The site on this Autolykiviridae acyl-CoA N-acyltransferase poses a mixed chemical problem. Aliphatic and aromatic side chains lie among polar groups on strands, helices and loops, so a binder has to cover greasy surface while compensating for any hydrogen bonds to water that it displaces. The binder here is a 121-residue nanobody, and each chain is numbered sequentially rather than by an antibody scheme. Nothing was measured experimentally: all structures and binding effects are computed predictions.

Target sequence: MIGLIPWSDKAEAGLIVSAGADMAIIREQVENGIAQLWQYSADTGGGYIVTRIDQAGSGPELVIVLGEGRGLHDVVPQFIEAAQSLNIKSIRTHVKRQGLIRMYARHGFEVDEYVLRWK

Starting nanobody: EVQLVESGGGLVQPGGSLRLSCAASGRTDGLLMDGWFRQAPGKGRELVASILGSSGSTYYPDSVEGRFTISRDNAKRMVYLQMNSLRAEDTAVYYCAAVLPNEDLPFKVYWGQGTQVTVSS

In silico complex, binder last:
Amino acid sequence: MIGLIPWSDKAEAGLIVSAGADMAIIREQVENGIAQLWQYSADTGGGYIVTRIDQAGSGPELVIVLGEGRGLHDVVPQFIEAAQSLNIKSIRTHVKRQGLIRMYARHGFEVDEYVLRWK
Amino acid sequence: EVQLVESGGGLVQPGGSLRLSCAASGRTDGLLMDGWFRQAPGKGRELVASILGSSGSTYYPDSVEGRFTISRDNAKRMVYLQMNSLRAEDTAVYYCAAVLPNEDLPFKVYWGQGTQVTVSS
Repeated sequence: MIGLIPWSDKAEAGLIVSAGADMAIIREQVENGIAQLWQYSADTGGGYIVTRIDQAGSGPELVIVLGEGRGLHDVVPQFIEAAQSLNIKSIRTHVKRQGLIRMYARHGFEVDEYVLRWK
Repeated sequence: EVQLVESGGGLVQPGGSLRLSCAASGRTDGLLMDGWFRQAPGKGRELVASILGSSGSTYYPDSVEGRFTISRDNAKRMVYLQMNSLRAEDTAVYYCAAVLPNEDLPFKVYWGQGTQVTVSS
């Protein structure tokens, strides 16, 4: 089950690991309607997903901004199906952990680019 | 429960212009994107313009870039496609689409019925 929800302290707590230092920006994007916050439940647990649609060079692209919780792999196919129904040609996600890279790879995602940061 | 109705199609000579309109009724809260698609006989439906709900950012494929312009009037709940410098290959049925959040799916696309555009001498 996947449902659109408003931003809340509960959702913020559930995204603390994945959002990290970007929490305030992501909250602002959801509150302004640029991004959408979803709550999901699956047999193995539940969690939260933040998405938005960007205009990429080849047209509209679905961005999975964040995903955190148990059973995330069970709901990724529903977002793929939704993108296909919109005639969206690509889905992009930005992940920090190797476990998420492997999980998305099972759904046909491939590594595209790396972020380099000077400190 | 979102309904879209296109208008403005017709017959036009090569080099001519048309303006398509799409009137939306029903609930449009949380609109993610509006788009115009076209389908020529024997071909698949293709995107020709899109505009994001929040930012207003637009996209056009190379085939129409510089000739077509999508715009939105939120107060009138209208989406427009201005088509200039029309060519025979622009002949198609044109559909407007609106993408909204949905309880049963993350996203749902609402389509209009289509309006015929024919570019012929």

## Variant 1: P106Y, F107W

Built from the starting design, the P106Y/F107W variant is predicted to be the weaker binder. In the original CDR3, Pro106 rests against target Trp38, Phe79 and Ala82, and Phe107 against target Leu62, Ala82 and Leu86. The larger rings may crowd this patch, but the variant cannot be placed reliably. The starting design stays.

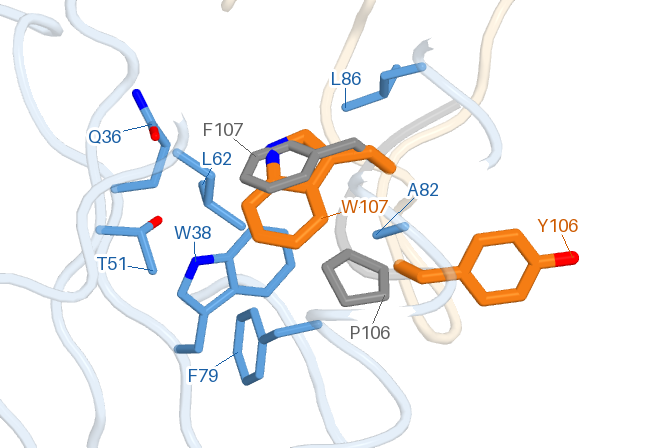
P106Y and F107W near target Trp38, Leu62, Phe79 and Leu86, with old side chains gray, new ones orange and target residues blue. Dashes in these pictures mark polar contacts in a single prediction; the discussion ignores those that don't recur across predictions.

## Variant 2: S57D, E103N

For S57D with E103N, the computed verdict is stabilizing for binding. Binder Glu103 only grazes target Ile2, whereas the shorter, neutral Asn103 hydrogen-bonds to the backbone of target Leu4. In CDR2, Asp57 keeps the serine's backbone hydrogen bond to target Gln55, and Tyr59 gains a bond to the backbone of target Ser58. These new bonds plausibly explain the gain, and both edits are carried forward.

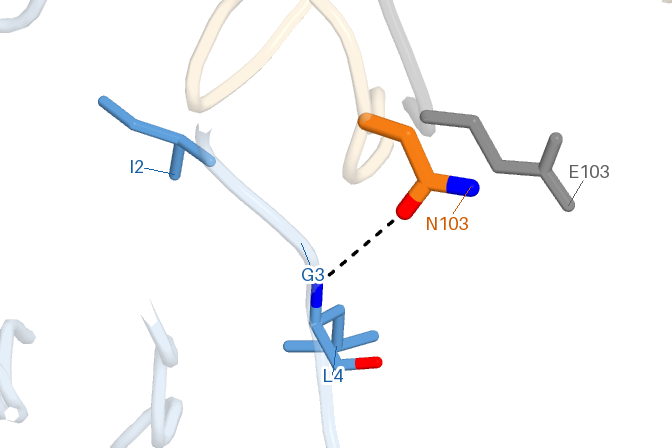
E103N beside target Ile2, Gly3 and Leu4.

## Variant 3: S50W, L52Y, P106F

In the S50W/L52Y/P106F variant, predicted binding is greatly diminished. The best design so far hydrogen-bonds to target Gln55 through Ser50 and lays Leu52 along target Ile53, Asp54 and Gln55. Aromatic rings may not fit at these CDR2 positions, but without a dependable pose no single edit can be blamed. None is kept.

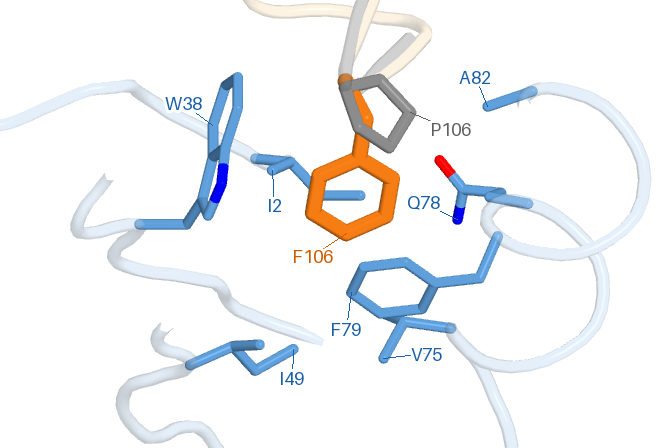
P106F among target Ile2, Trp38, Gln78, Phe79 and Ala82.

## Variant 4: L32P, L52I, P106K

Consider L32P, L52I and P106K: together they are predicted to hurt binding badly, and they are dropped. No clear pose emerges. Proline could distort CDR1 where Leu32 meets target Gln36 and Ile53, isoleucine changes the branching at binder position 52, and Lys106 would bring a charge to a largely nonpolar patch.

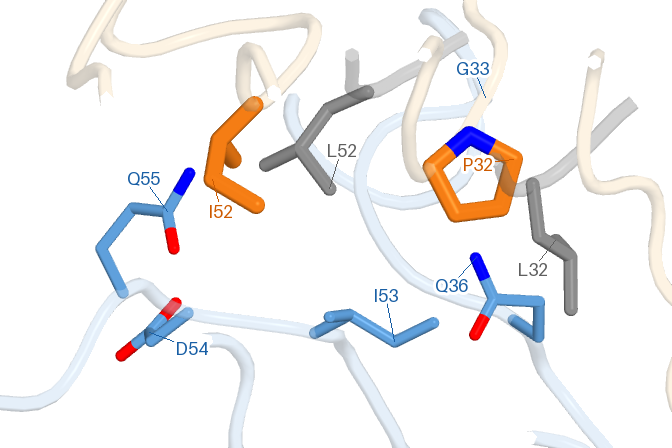
L32P and L52I near target Gln36, Ile53, Asp54 and Gln55.

## Variant 5: V99L, P101A, P106F

Carrying V99L, P101A and P106F, the binder forms a modelled interaction stronger than that of the best design so far. Its Leu99 reaches target Ile53 as well as Leu86, and position 101 trades target Leu4 for Trp38. Binder Phe106 keeps the proline's contacts with target Trp38, Gln78, Phe79 and Ala82 and adds Ile2, while its neighbour Phe107 picks up target Phe79.

Broader hydrophobic packing seems to outweigh the loss of the binder's Asn103 hydrogen bond. All three edits are kept, so P106F, also present in variant 3, is acceptable in different company.

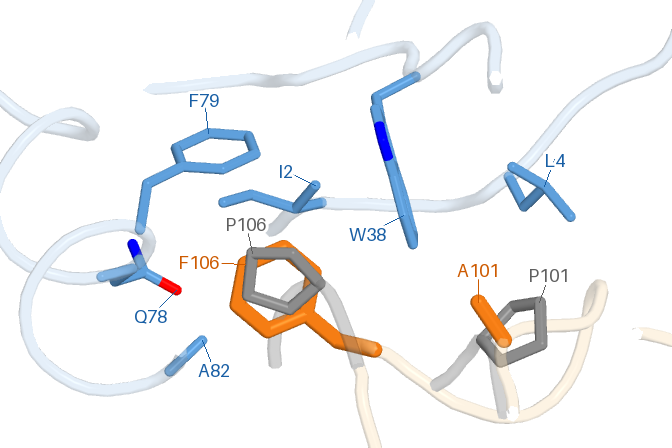
P101A and P106F with target Ile2, Leu4, Trp38 and Phe79.

## Variant 6: S54A, N102P, D104G

Built from the best design so far, the S54A/N102P/D104G variant is predicted to be the stronger binder. Binder Asp104 has no lasting contact, but after the edits both Gly104 and Leu105 form backbone-to-backbone hydrogen bonds with target Leu4. Glycine's flexibility and proline's rigidity may help CDR3 settle along that strand, although position 102 still only brushes it. Binder Ala54 meets target Ile34 just as serine does.

Elsewhere, binder Ala101 gains contact with target Leu4 and framework Arg45 makes a backbone hydrogen bond to target Asn87, while binder Phe107 leaves target Leu62 and Leu86. All three edits are carried forward.

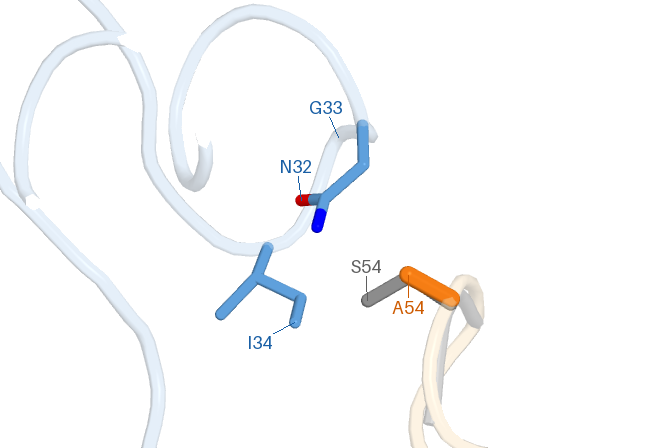
S54A beside target Asn32, Gly33 and Ile34.

## Variant 7: D57E, G104A, F106Y

For D57E, G104A and F106Y, the computed verdict is strongly destabilizing for binding. Binder Glu57 retains the backbone bond to target Gln55, but Ala104 and Leu105 no longer pair with target Leu4. Binder Tyr106 merely skims target Trp38 and Gln78, perhaps because its hydroxyl is hard to accommodate where phenylalanine sits. The edits are discarded.

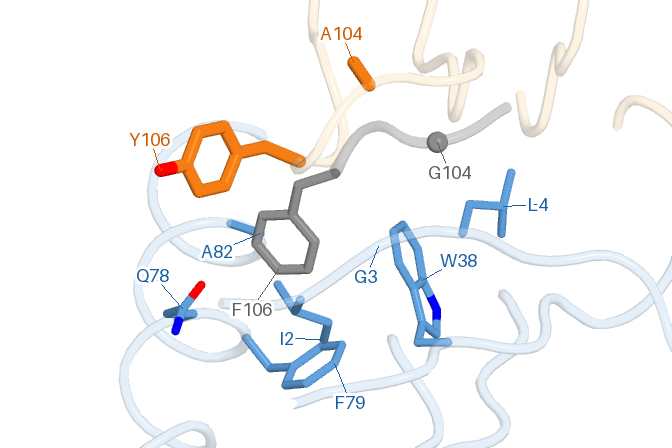
G104A and F106Y near target Leu4, Trp38, Gln78 and Phe79.

## Variant 8: M33A, L52N

With M33A and L52N, predicted binding is sharply diminished. Binder Ala33 loses the methionine's contact with target Pro60. Binder Asn52 hydrogen-bonds to the backbone of target Ile53 but gives up the leucine's packing, and Ser50 loses its backbone bond to target Gln55. The new polar contact apparently cannot repay these losses, and neither edit is kept.

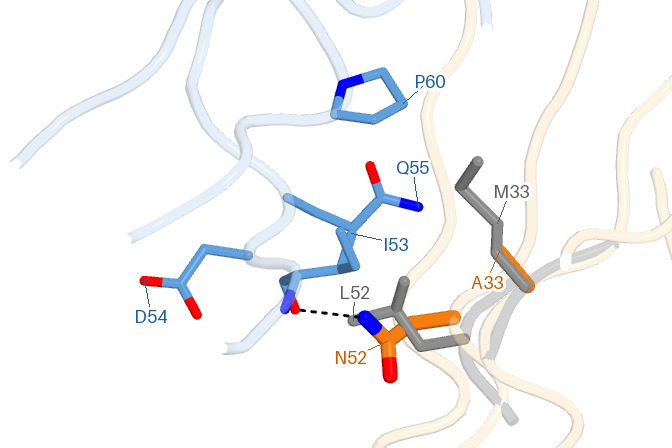
M33A and L52N with target Ile53, Asp54, Gln55 and Pro60.

## Variant 9: L99V, N103V, F106P

Take L99V, N103V and F106P: they are expected to hurt binding severely. Binder Val99 no longer reaches target Ile53, and Pro106 makes only glancing contact with target Ala82. Binder Val103 gains a backbone pairing with target Leu4, but the lost packing seems to matter more. The best design so far stands.

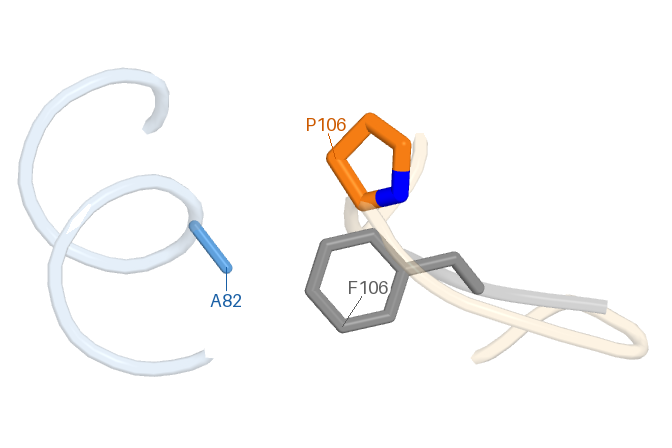
F106P near target Ala82, with the old binder laid onto the new pose.

## Variant 10: T58I, G104E

Carrying T58I and G104E, the binder forms a predicted interaction that roughly matches that of the best design so far. Its residue 58 hardly meets target Gln55 in either form. Binder Glu104 keeps the main-chain bond with target Leu4, so that bond does not require glycine. The edits are not adopted.

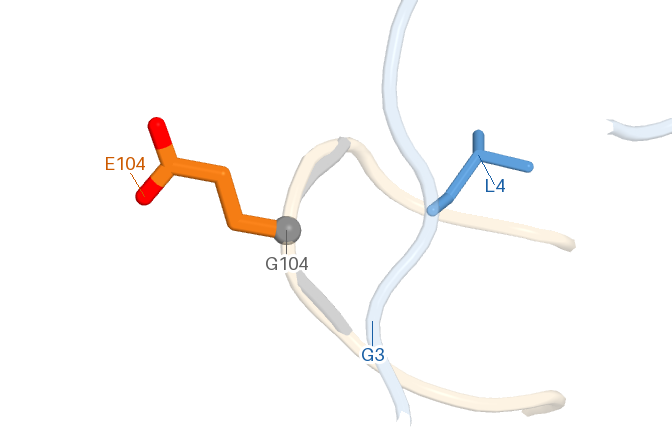
G104E beside target Gly3 and Leu4.

## Variant 11: A54I, D57T, F107E

Made from the best design so far, the A54I/D57T/F107E variant is predicted to be much the weaker binder and is set aside. Binder Phe107 lies against target Trp38, Phe79 and Ala82, where burying a carboxylate would probably be costly. The new pose is uncertain, and the CDR2 edits may contribute.

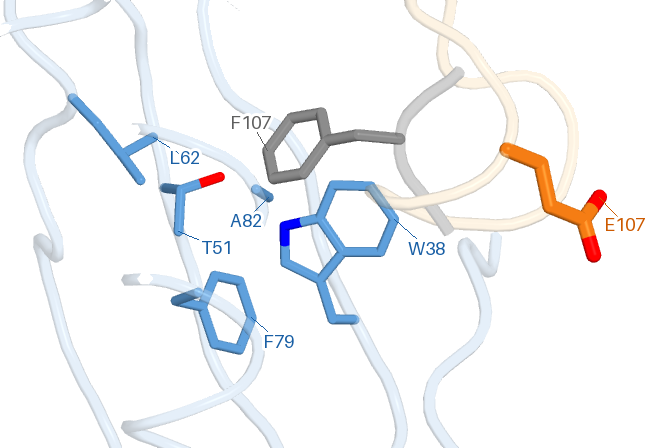
F107E near target Trp38, Phe79 and Ala82, with the variant laid onto the earlier design's pose.

## Variant 12: S50F, A101I, F107R

For S50F, A101I and F107R, the modelled verdict is heavily destabilizing for binding. With no trustworthy pose, several causes remain possible. Binder Phe50 lacks the hydroxyl that bonds to target Gln55, Ile101 adds bulk by target Leu4 and Trp38, and Arg107 brings charge to a nonpolar surface. None is retained.

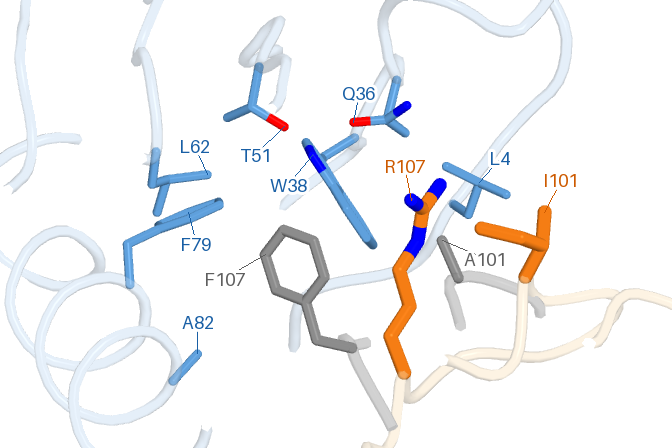
A101I and F107R near target Leu4, Trp38 and Phe79, overlaid on the earlier design's pose.

## Variant 13: L32W, T58Y, F106V

In the L32W/T58Y/F106V variant, computed binding is much diminished, and the edits are dropped. The complex has no well-defined arrangement. Binder Val106 is probably too small to span the target patch from Ile2 to Ala82, and Trp32 may crowd target Gln36.

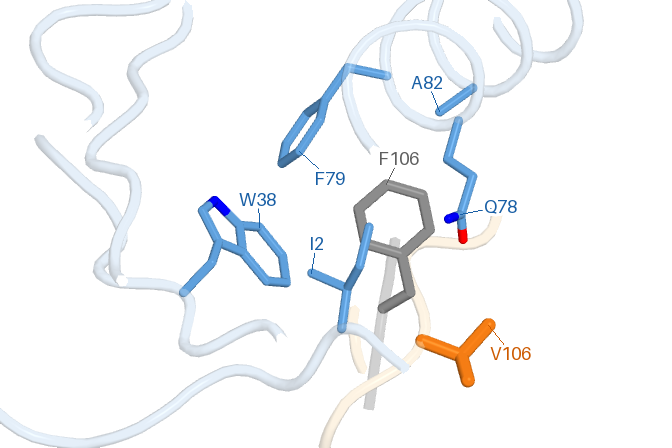
F106V among target Ile2, Trp38, Phe79 and Ala82, overlaid on the earlier design's pose.

## Variant 14: S50R, G104R, F106M

Now consider S50R, G104R and F106M: they are predicted to hurt binding greatly. Long, charged side chains replace small residues that bond to target Gln55 and Leu4, and flexible methionine replaces the ring against target Trp38. No reliable pose is available to separate these effects, and the variant is not kept.

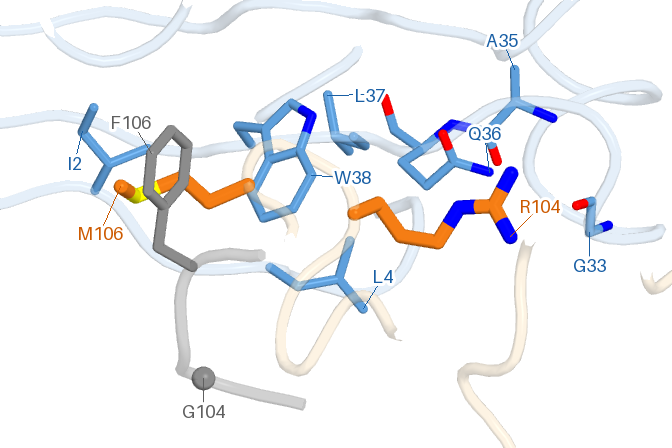
G104R and F106M near target Ile2, Leu4, Gln36 and Trp38, overlaid on the earlier design's pose.

## Variant 15: F106I, V109T

Carrying F106I and V109T, the binder forms a predicted interaction far weaker than that of the best design so far. The direct contacts explain little: binder Ile106 loses only target Ala82, and Thr109 still meets target Leu86. However, binder Leu99 leaves target Ile53, and Ala101 and Gly104 lose their packing and hydrogen bond with target Leu4, suggesting a wider shift in CDR3. Both edits are discarded.

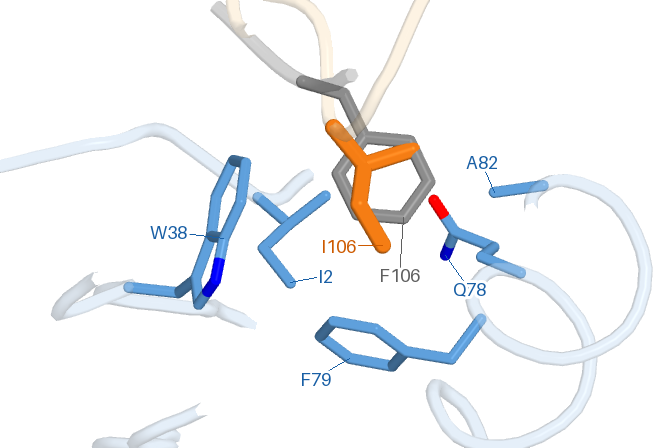
F106I with target Ile2, Trp38, Gln78, Phe79 and Ala82.

## Variant 16: S50Y, Y59R, G104V

Built from the best design so far, the S50Y/Y59R/G104V variant is expected to be by far the weaker binder and is dropped. Its placement is unresolved. Binder Tyr50 may be too large to reproduce the serine's bonds to target Gln55, Arg59 removes a ring lying on target Gln55, Ser58 and Gly59, and Val104 may constrain CDR3.

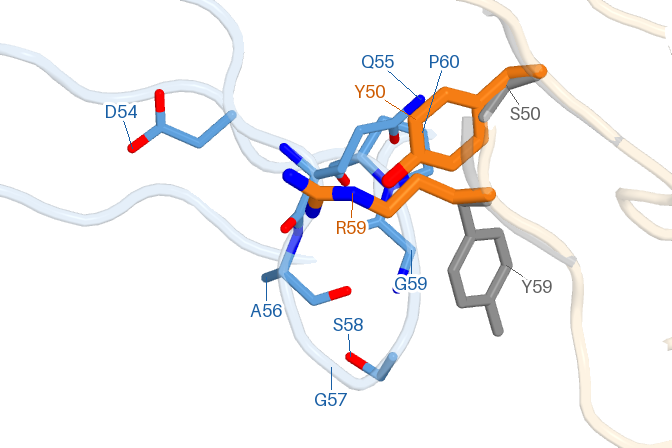
S50Y and Y59R near target Gln55, Ser58, Gly59 and Pro60, overlaid on the earlier design's pose.

## Variant 17: L52Q, L99W, F107V

For L52Q, L99W and F107V, the predicted verdict is severely destabilizing for binding. No convincing pose is found. Binder Gln52 makes a packing residue polar, Trp99 may overfill the space by target Ile53 and Leu86, and Val107 offers less surface to target Trp38 and Phe79. The edits are not kept.

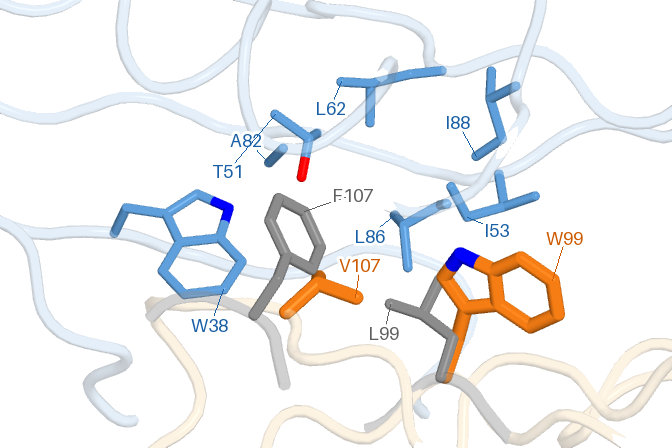
L99W and F107V near target Trp38, Ile53, Ala82 and Leu86, overlaid on the earlier design's pose.

## What the predictions favor

The best design overall is variant 6, which carries S54A, S57D, V99L, P101A, N102P, E103N, D104G and P106F. It is predicted to bind far better than the starting nanobody, and its interface is modelled with confidence.

Final nanobody: EVQLVESGGGLVQPGGSLRLSCAASGRTDGLLMDGWFRQAPGKGRELVASILGASGDTYYPDSVEGRFTISRDNAKRMVYLQMNSLRAEDTAVYYCAALLAPNGLFFKVYWGQGTQVTVSS

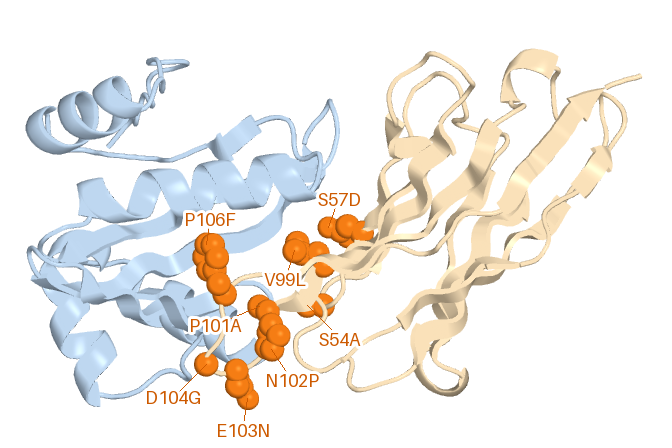
The final complex, with the target pale blue, the binder pale orange and side chains that differ from the start as orange spheres.

Every variant combines edits, so preferences at single positions are inferences. In CDR3, the predictions favor phenylalanines at 106 and 107 over target Trp38, Phe79 and Ala82, leucine at 99 spanning target Ile53 and Leu86, and a small residue at 101. They also favor a loop whose backbone at 104 and 105 pairs with target Leu4, with either glycine or glutamate tolerated at 104.

In CDR2, they favor a small hydrogen-bonding serine at 50, leucine at 52, a backbone bond from 57 and tyrosine at 59, all gathered around target Gln55, while CDR1 Met33 covers target Pro60. They argue against bulky residues at binder position 50, polar replacements at 52, charged or smaller side chains at 106 and 107, and trading hydrophobic packing for an isolated hydrogen bond.